# Nanobody substitutions against a YokE-like PH domain

A loop phenylalanine, surrounded by nanobody side chains, marked the site on the target, a bacterial YokE-like PH domain-containing protein. All structures and binding outcomes here were computed, not measured in an assay.

Target: MNEQKLEKQRQNLVERGVLSPDEKLYGSSTINYTEKLVGRIETWNQGGVAIFTDRQVILTKGFSCEYIHIPYSCIKELGKCNQGFFPIGMVITYENRESGEIVTEKISLGKRKKWLQIISEKTGL

Starting nanobody: QVQLQESGGGLVQPGGSLRLSCIASGRTDGLFLMGWFRQVPGKERTFVSGIGIGSGITYYVNSVKGRFTISRDRAKNTVYLQMNSLKPEDTAVYYCAAKDLEILKVYWGQGTQVTVSS

Backbone model:
Amino acid sequence: MNEQKLEKQRQNLVERGVLSPDEKLYGSSTINYTEKLVGRIETWNQGGVAIFTDRQVILTKGFSCEYIHIPYSCIKELGKCNQGFFPIGMVITYENRESGEIVTEKISLGKRKKWLQIISEKTGL
Amino acid sequence: QVQLQESGGGLVQPGGSLRLSCIASGRTDGLFLMGWFRQVPGKERTFVSGIGIGSGITYYVNSVKGRFTISRDRAKNTVYLQMNSLKPEDTAVYYCAAKDLEILKVYWGQGTQVTVSS
């Protein structure tokens, strides 16, 4: 995404109230949530987008209009995982700001090395 | 600034088949996810199936796996839901949904009725 498209995306997200007016947008990536089906548990909301800023990672799931805001201060663990045989997975453990619950998400995404490096630098993990 | 138009609904007997279509128009180049929800009167819309537009990865609620197949025609900005082995429980208004990458907005069609009855 070139710099002009990135700034347009940032402005749109600011207008929608997703980002603060002075928040810097590093980029976004389509993601897939890697979930194991266990027994009779249904998992239908497996696609999404990750948004990376100077303050947080924001996750979305499927068609939900909900934004999961993960400030870097809330990230407790960061790691790699496989999705099947492919080394494209990221594991992120964080405290949910709204519920206080500790959540672990396993996601796959392009440019994993770039995004892991950015999160690691912001969190010291 | 994305419009969705469903077609293909109708009346069918149990065990029959229908194929729904959803054509996206407008600023479609940012869409990354399309799919289908359904709604029975008096209840909330529930997810049925979705497909990643670029990836082709498909998603299904468990109750339709093996019976419904979602597919896409990227050139026509169209997604299809092939519904086989239809049951009365599948009776609902089916809505097309699309989500864009740039502003993360979900767009909805106006719905098409599917009725499975003897």

Numbering ran sequentially along each chain. Each candidate was built on the reference, the best design so far.

## Lysine 99 to tryptophan

The binder's CDR3 Lys99 hydrogen-bonded to the target backbone at Gly62 and Ser64 and lay against Phe63. Versus the reference, the tryptophan candidate was predicted to bind worse. No reliable pose emerged; a rigid indole probably could not reproduce lysine's bonds.

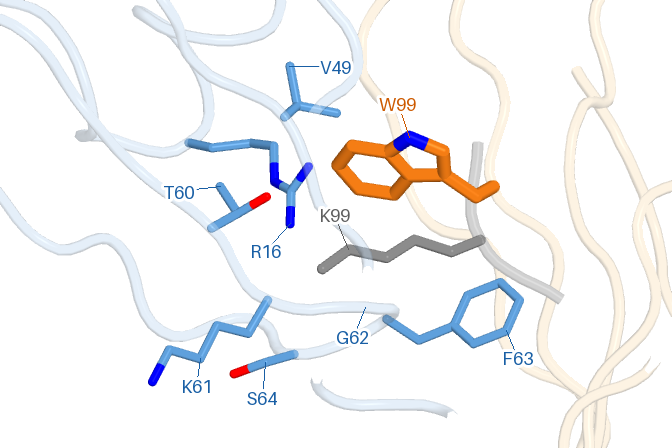
Lysine 99 (gray) to tryptophan (orange), with target residues including Gly62, Phe63 and Ser64 (blue). The close-ups each come from a single predicted structure, whose polar contacts are dashed; the text goes by what most predictions agree on, which may be fewer bonds.

## Isoleucine 103 and leucine 104 to glutamate

In CDR3, Ile103 touched target Asn12 and bonded through its backbone to target Arg16, while Leu104 covered target Val49 and Ile51. The pair amounted to a predicted downgrade to binding. Its placement was uncertain, but burying charge against those hydrophobic strand residues was plausibly costly.

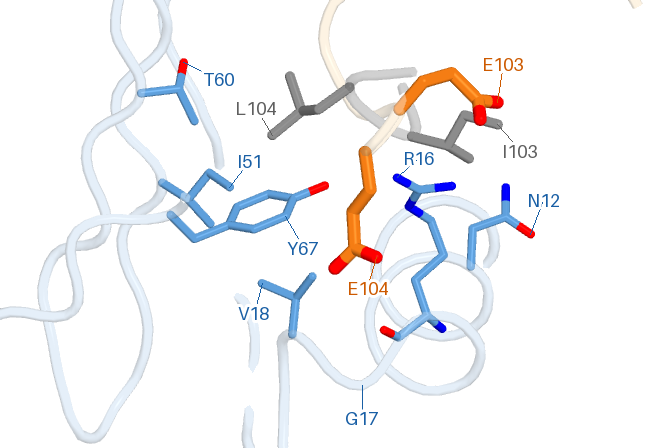
Isoleucine 103 and leucine 104 to glutamate, overlaid on the reference pose near target Arg16 and Ile51.

## Isoleucine 103 to tyrosine, leucine 104 to proline

The same two binder residues, spanning the target's helix and strands, were replaced again. These substitutions reduced predicted affinity and left no dependable pose. Proline may have distorted the loop, though neither change was isolated.

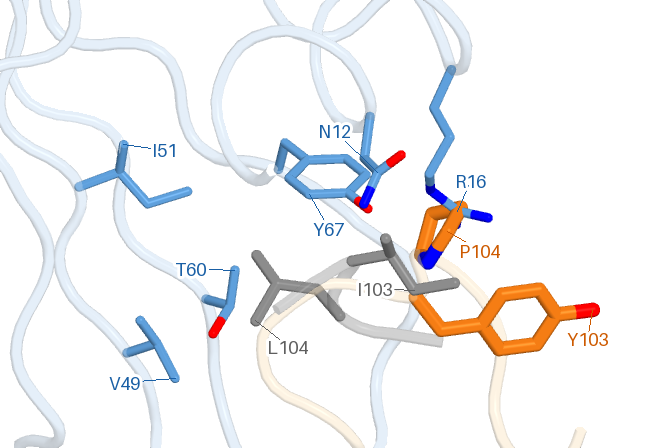
Isoleucine 103 to tyrosine and leucine 104 to proline, overlaid on the reference pose near target Asn12 and Val49.

## Alanine 98 to histidine

CDR3 Ala98 only grazed target Phe63. With histidine, modelled binding weakened. The candidate found no convincing placement, perhaps because the ring crowded the base of CDR3.

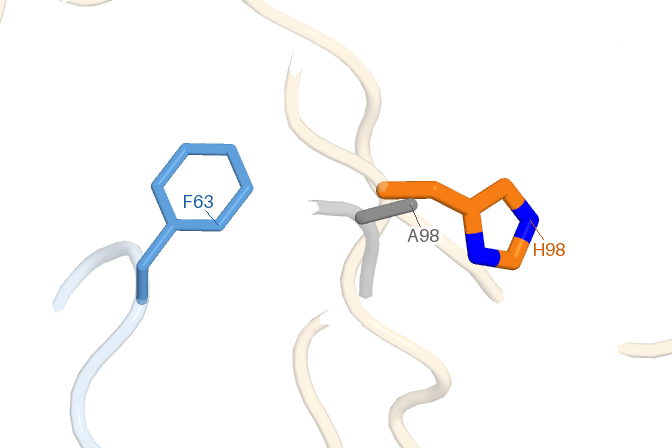
Alanine 98 to histidine, beside target Phe63.

## Tyrosine 59 to isoleucine

CDR2 Tyr59 hydrogen-bonded to target Asn32 and rested on target Gln46. Checked in silico, isoleucine looked like a wash. It met target Trp44 instead, possibly offsetting the lost bond with hydrophobic contact. The reference kept tyrosine.

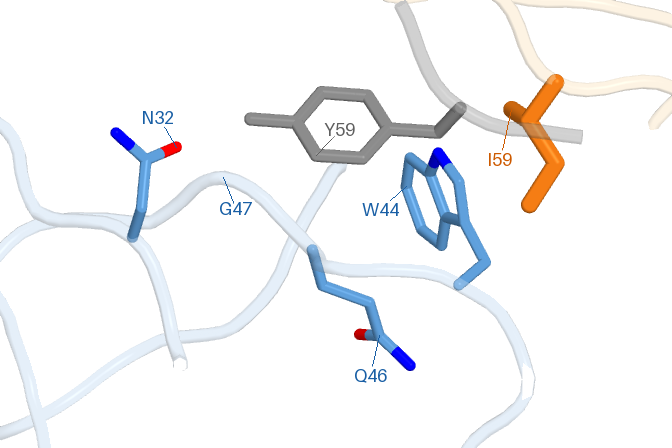
Tyrosine 59 to isoleucine, near target Asn32, Trp44 and Gln46.

## Alanine 98 to lysine, isoleucine 103 to methionine

Binder Ala98 skimmed target Phe63, and binder Ile103 met the target helix. According to the prediction, the pair made the binder worse at holding the target. Contacts were unresolved; bulk at position 98 may again have interfered, but methionine could have contributed.

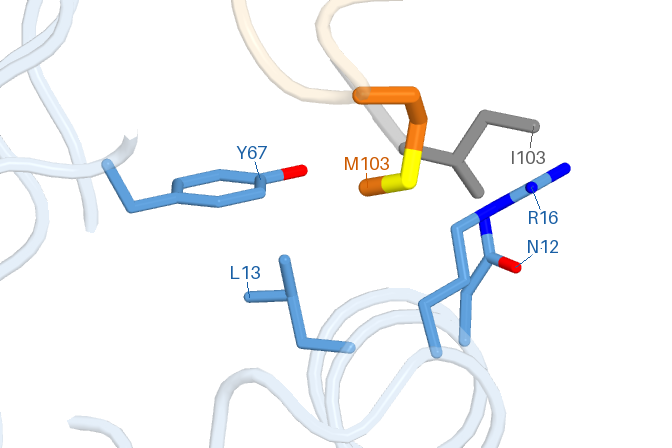
Isoleucine 103 to methionine, near target Asn12 and Arg16.

## Leucine 33 to isoleucine

CDR1 Leu33 sat against target Gly62 and Phe63. Versus the reference, isoleucine was expected to bind worse. No trustworthy pose explained why, though branching nearer the backbone may have spoiled the fit.

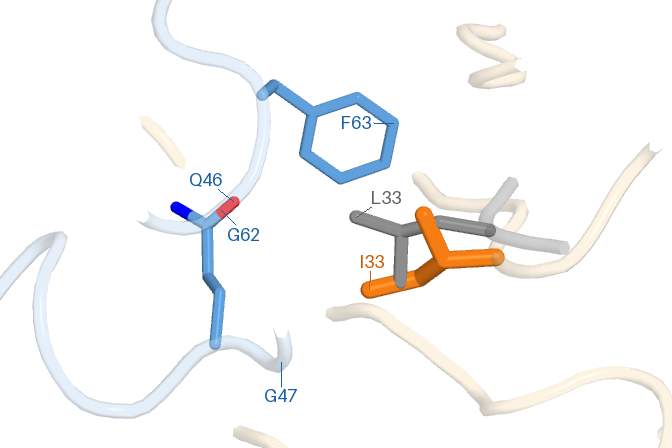
Leucine 33 to isoleucine, beside target Gly62 and Phe63.

## Leucine 33 to tyrosine

The same leucine, lying against the target loop, became aromatic. This was a computed downgrade to binding, with the pose undetermined. Together, the two replacements suggested a space suited to leucine's shape.

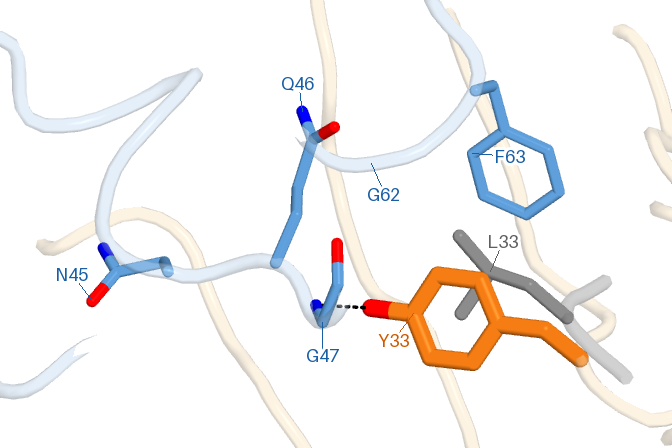
Leucine 33 to tyrosine, near target Gln46, Gly62 and Phe63.

## Glycine 52 to methionine

CDR2 Gly52 had no consistent contact with the target. The methionine substitution enhanced predicted affinity and entered the reference. Its flexible side chain reached target Thr30 and Gly47, probably filling space that glycine had left empty.

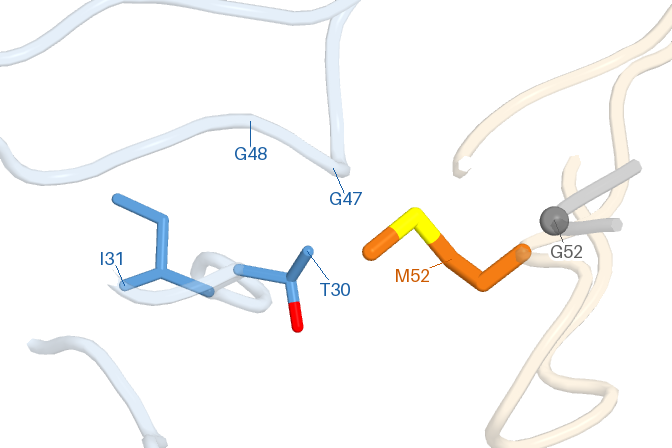
Glycine 52 to methionine, near target Thr30 and Gly47.

## Leucine 101 to phenylalanine

CDR3 Leu101 touched target Thr30 and Val49, its backbone bonding to target Gln9. With phenylalanine, modelled binding improved, and the substitution was carried forward. It kept those contacts and added target Met1, Ser28 and Ser29, suggesting that a flat ring covered the strand more fully.

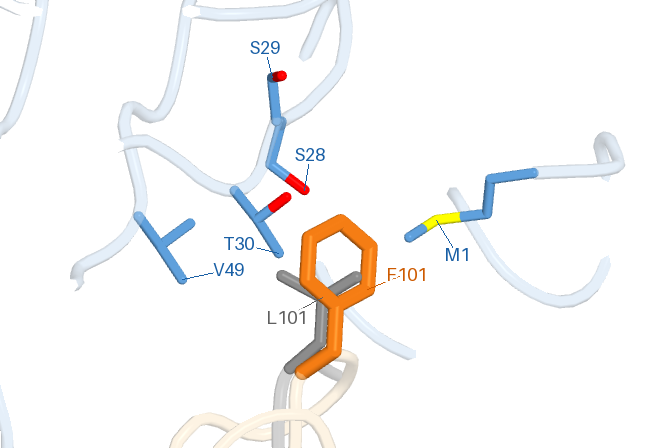
Leucine 101 to phenylalanine, near target Ser28, Ser29 and Thr30.

## Lysine 99 to threonine, isoleucine 103 to valine

Binder Lys99 still engaged the target loop, and binder Ile103 the helix. Checked in silico, the pair looked like a large downgrade. Thr99 lost the hydrogen bonds and scarcely reached target Gly62 and Phe63; Val103 kept the bond to target Arg16 but left Asn12. Shortening either side chain could have mattered.

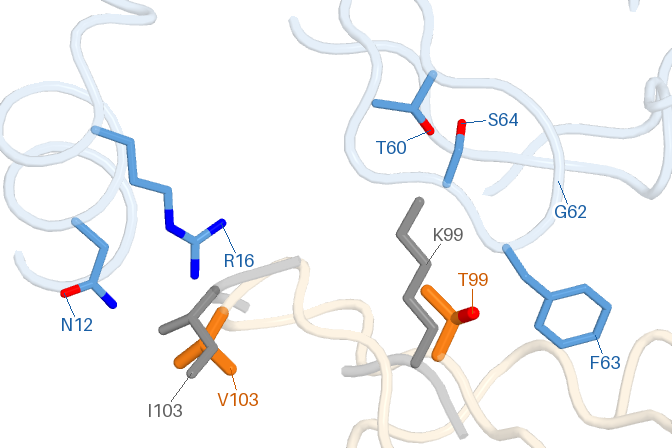
Lysine 99 to threonine and isoleucine 103 to valine, near target Phe63 and Asn12.

## Leucine 104 to isoleucine

Binder Leu104 now nestled against target Val49, Ile51 and Tyr67. According to the prediction, isoleucine made the binder far worse at holding the target. It traded target Val49 for Leu13 and gained a backbone bond to target Arg16, while binder Tyr59 lost target Gly47. Altered branching may have shifted the fit, but these contacts hardly explained so large a drop.

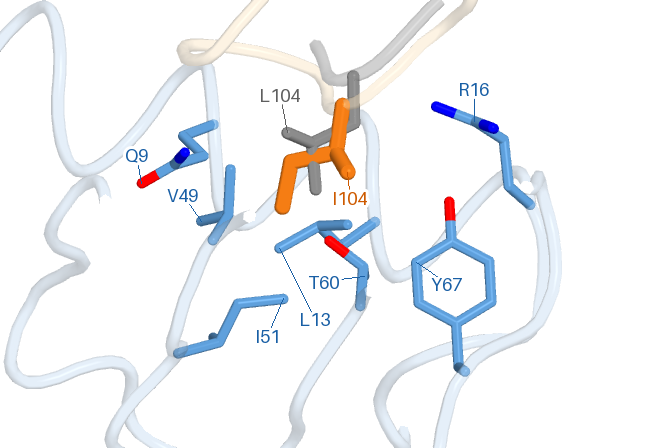
Leucine 104 to isoleucine, among target Leu13, Val49, Ile51 and Tyr67.

## Leucine 104 to tyrosine

Binder Leu104, in the same hydrophobic patch, gave way to a larger residue. Versus the reference, tyrosine was predicted to bind far worse. It kept leucine's partners, added target Leu13 and hydrogen-bonded to target Gln9. Binder Ile103 gained a backbone bond to target Tyr67, but binder Glu102 lost one to target Gln9, and binder Phe101 left target Met1. The ring may have displaced CDR3.

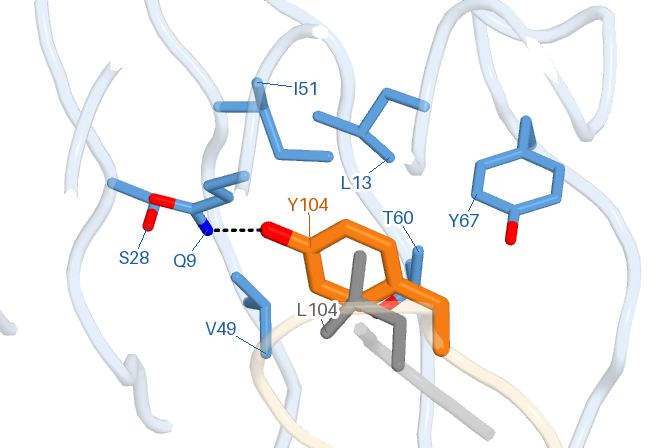
Leucine 104 to tyrosine, near target Gln9, Leu13 and Tyr67.

## Leucine 104 to tyrosine, valine 106 to asparagine

This candidate replaced both that leucine and CDR3 Val106, which touched target Phe63. It was a large predicted downgrade to binding. Tyr104 made the same contacts as before, and Asn106 added a bond to the target's Phe63 backbone. However, binder Lys99 lost its bond to target Gly62, and binder Phe101 and Glu102 lost theirs to target Gln9. Asparagine apparently could not compensate for tyrosine.

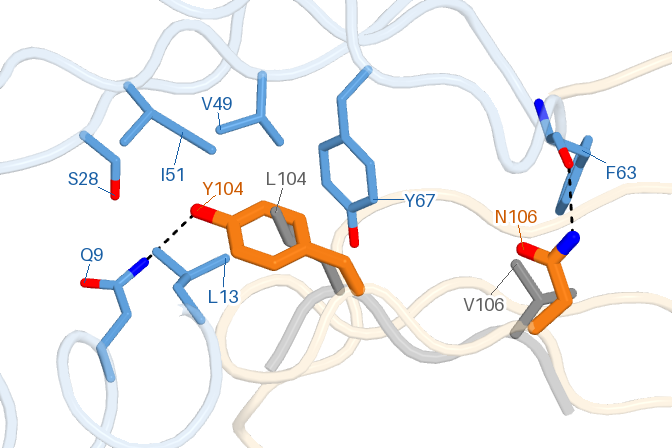
Leucine 104 to tyrosine and valine 106 to asparagine, near target Gln9 and Phe63.

## Lysine 99 to arginine, isoleucine 103 to threonine

Binder Lys99 bridged target Gly62 and Ser64, while binder Ile103 met target Asn12 and Arg16. The substitutions enhanced predicted affinity, and both were kept. Each preserved its predecessor's contacts. Binder Leu104 gained target Leu13 and Thr60, and binder Lys105 reached target Arg16, although binder Phe101 left target Met1 and binder Glu102 lost its bond to target Gln9. CDR3 may have settled more closely, but neither substitution could be credited alone.

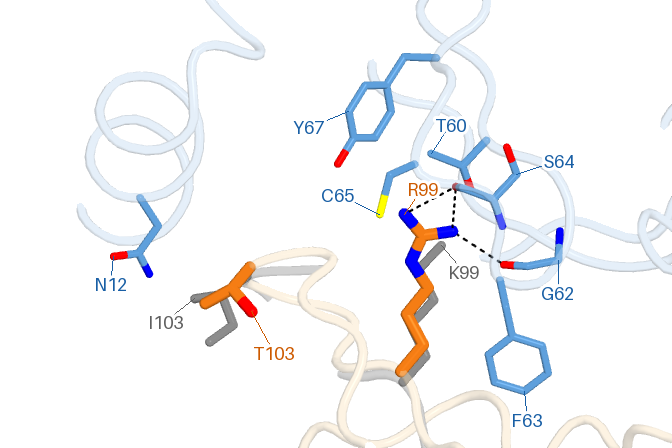
Lysine 99 to arginine and isoleucine 103 to threonine, near target Gly62, Ser64 and Asn12.

## The resulting design and the target's preferences

The best design carried Met52, Arg99, Phe101 and Thr103. It was predicted to bind far better than the start, with a confidently modelled interface.

Final nanobody: QVQLQESGGGLVQPGGSLRLSCIASGRTDGLFLMGWFRQVPGKERTFVSGIMIGSGITYYVNSVKGRFTISRDRAKNTVYLQMNSLKPEDTAVYYCAARDFETLKVYWGQGTQVTVSS

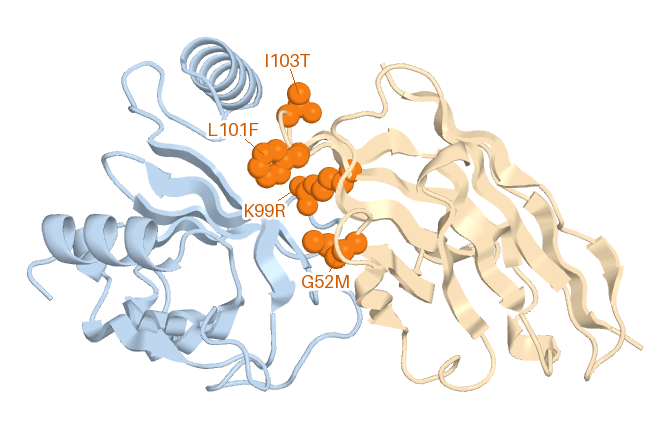
The final complex, with the target pale blue, the binder pale orange and substituted side chains as orange spheres.

The predictions favored enclosing target Phe63 with binder Leu33, Phe37, Ala97 and Val106, plus a long, positively charged donor at binder position 99 for the neighboring target backbone. Over the target strands, they favored methionine at binder position 52, phenylalanine at 101 and leucine at 104, alongside the unchanged Phe32. Binder position 59 accepted tyrosine or isoleucine, and 103 accepted threonine together with Arg99.

The predictions argued against replacing either leucine at binder positions 33 and 104, even with isoleucine. They also disfavored candidates with a larger residue at 98, or a short or aromatic one at 99.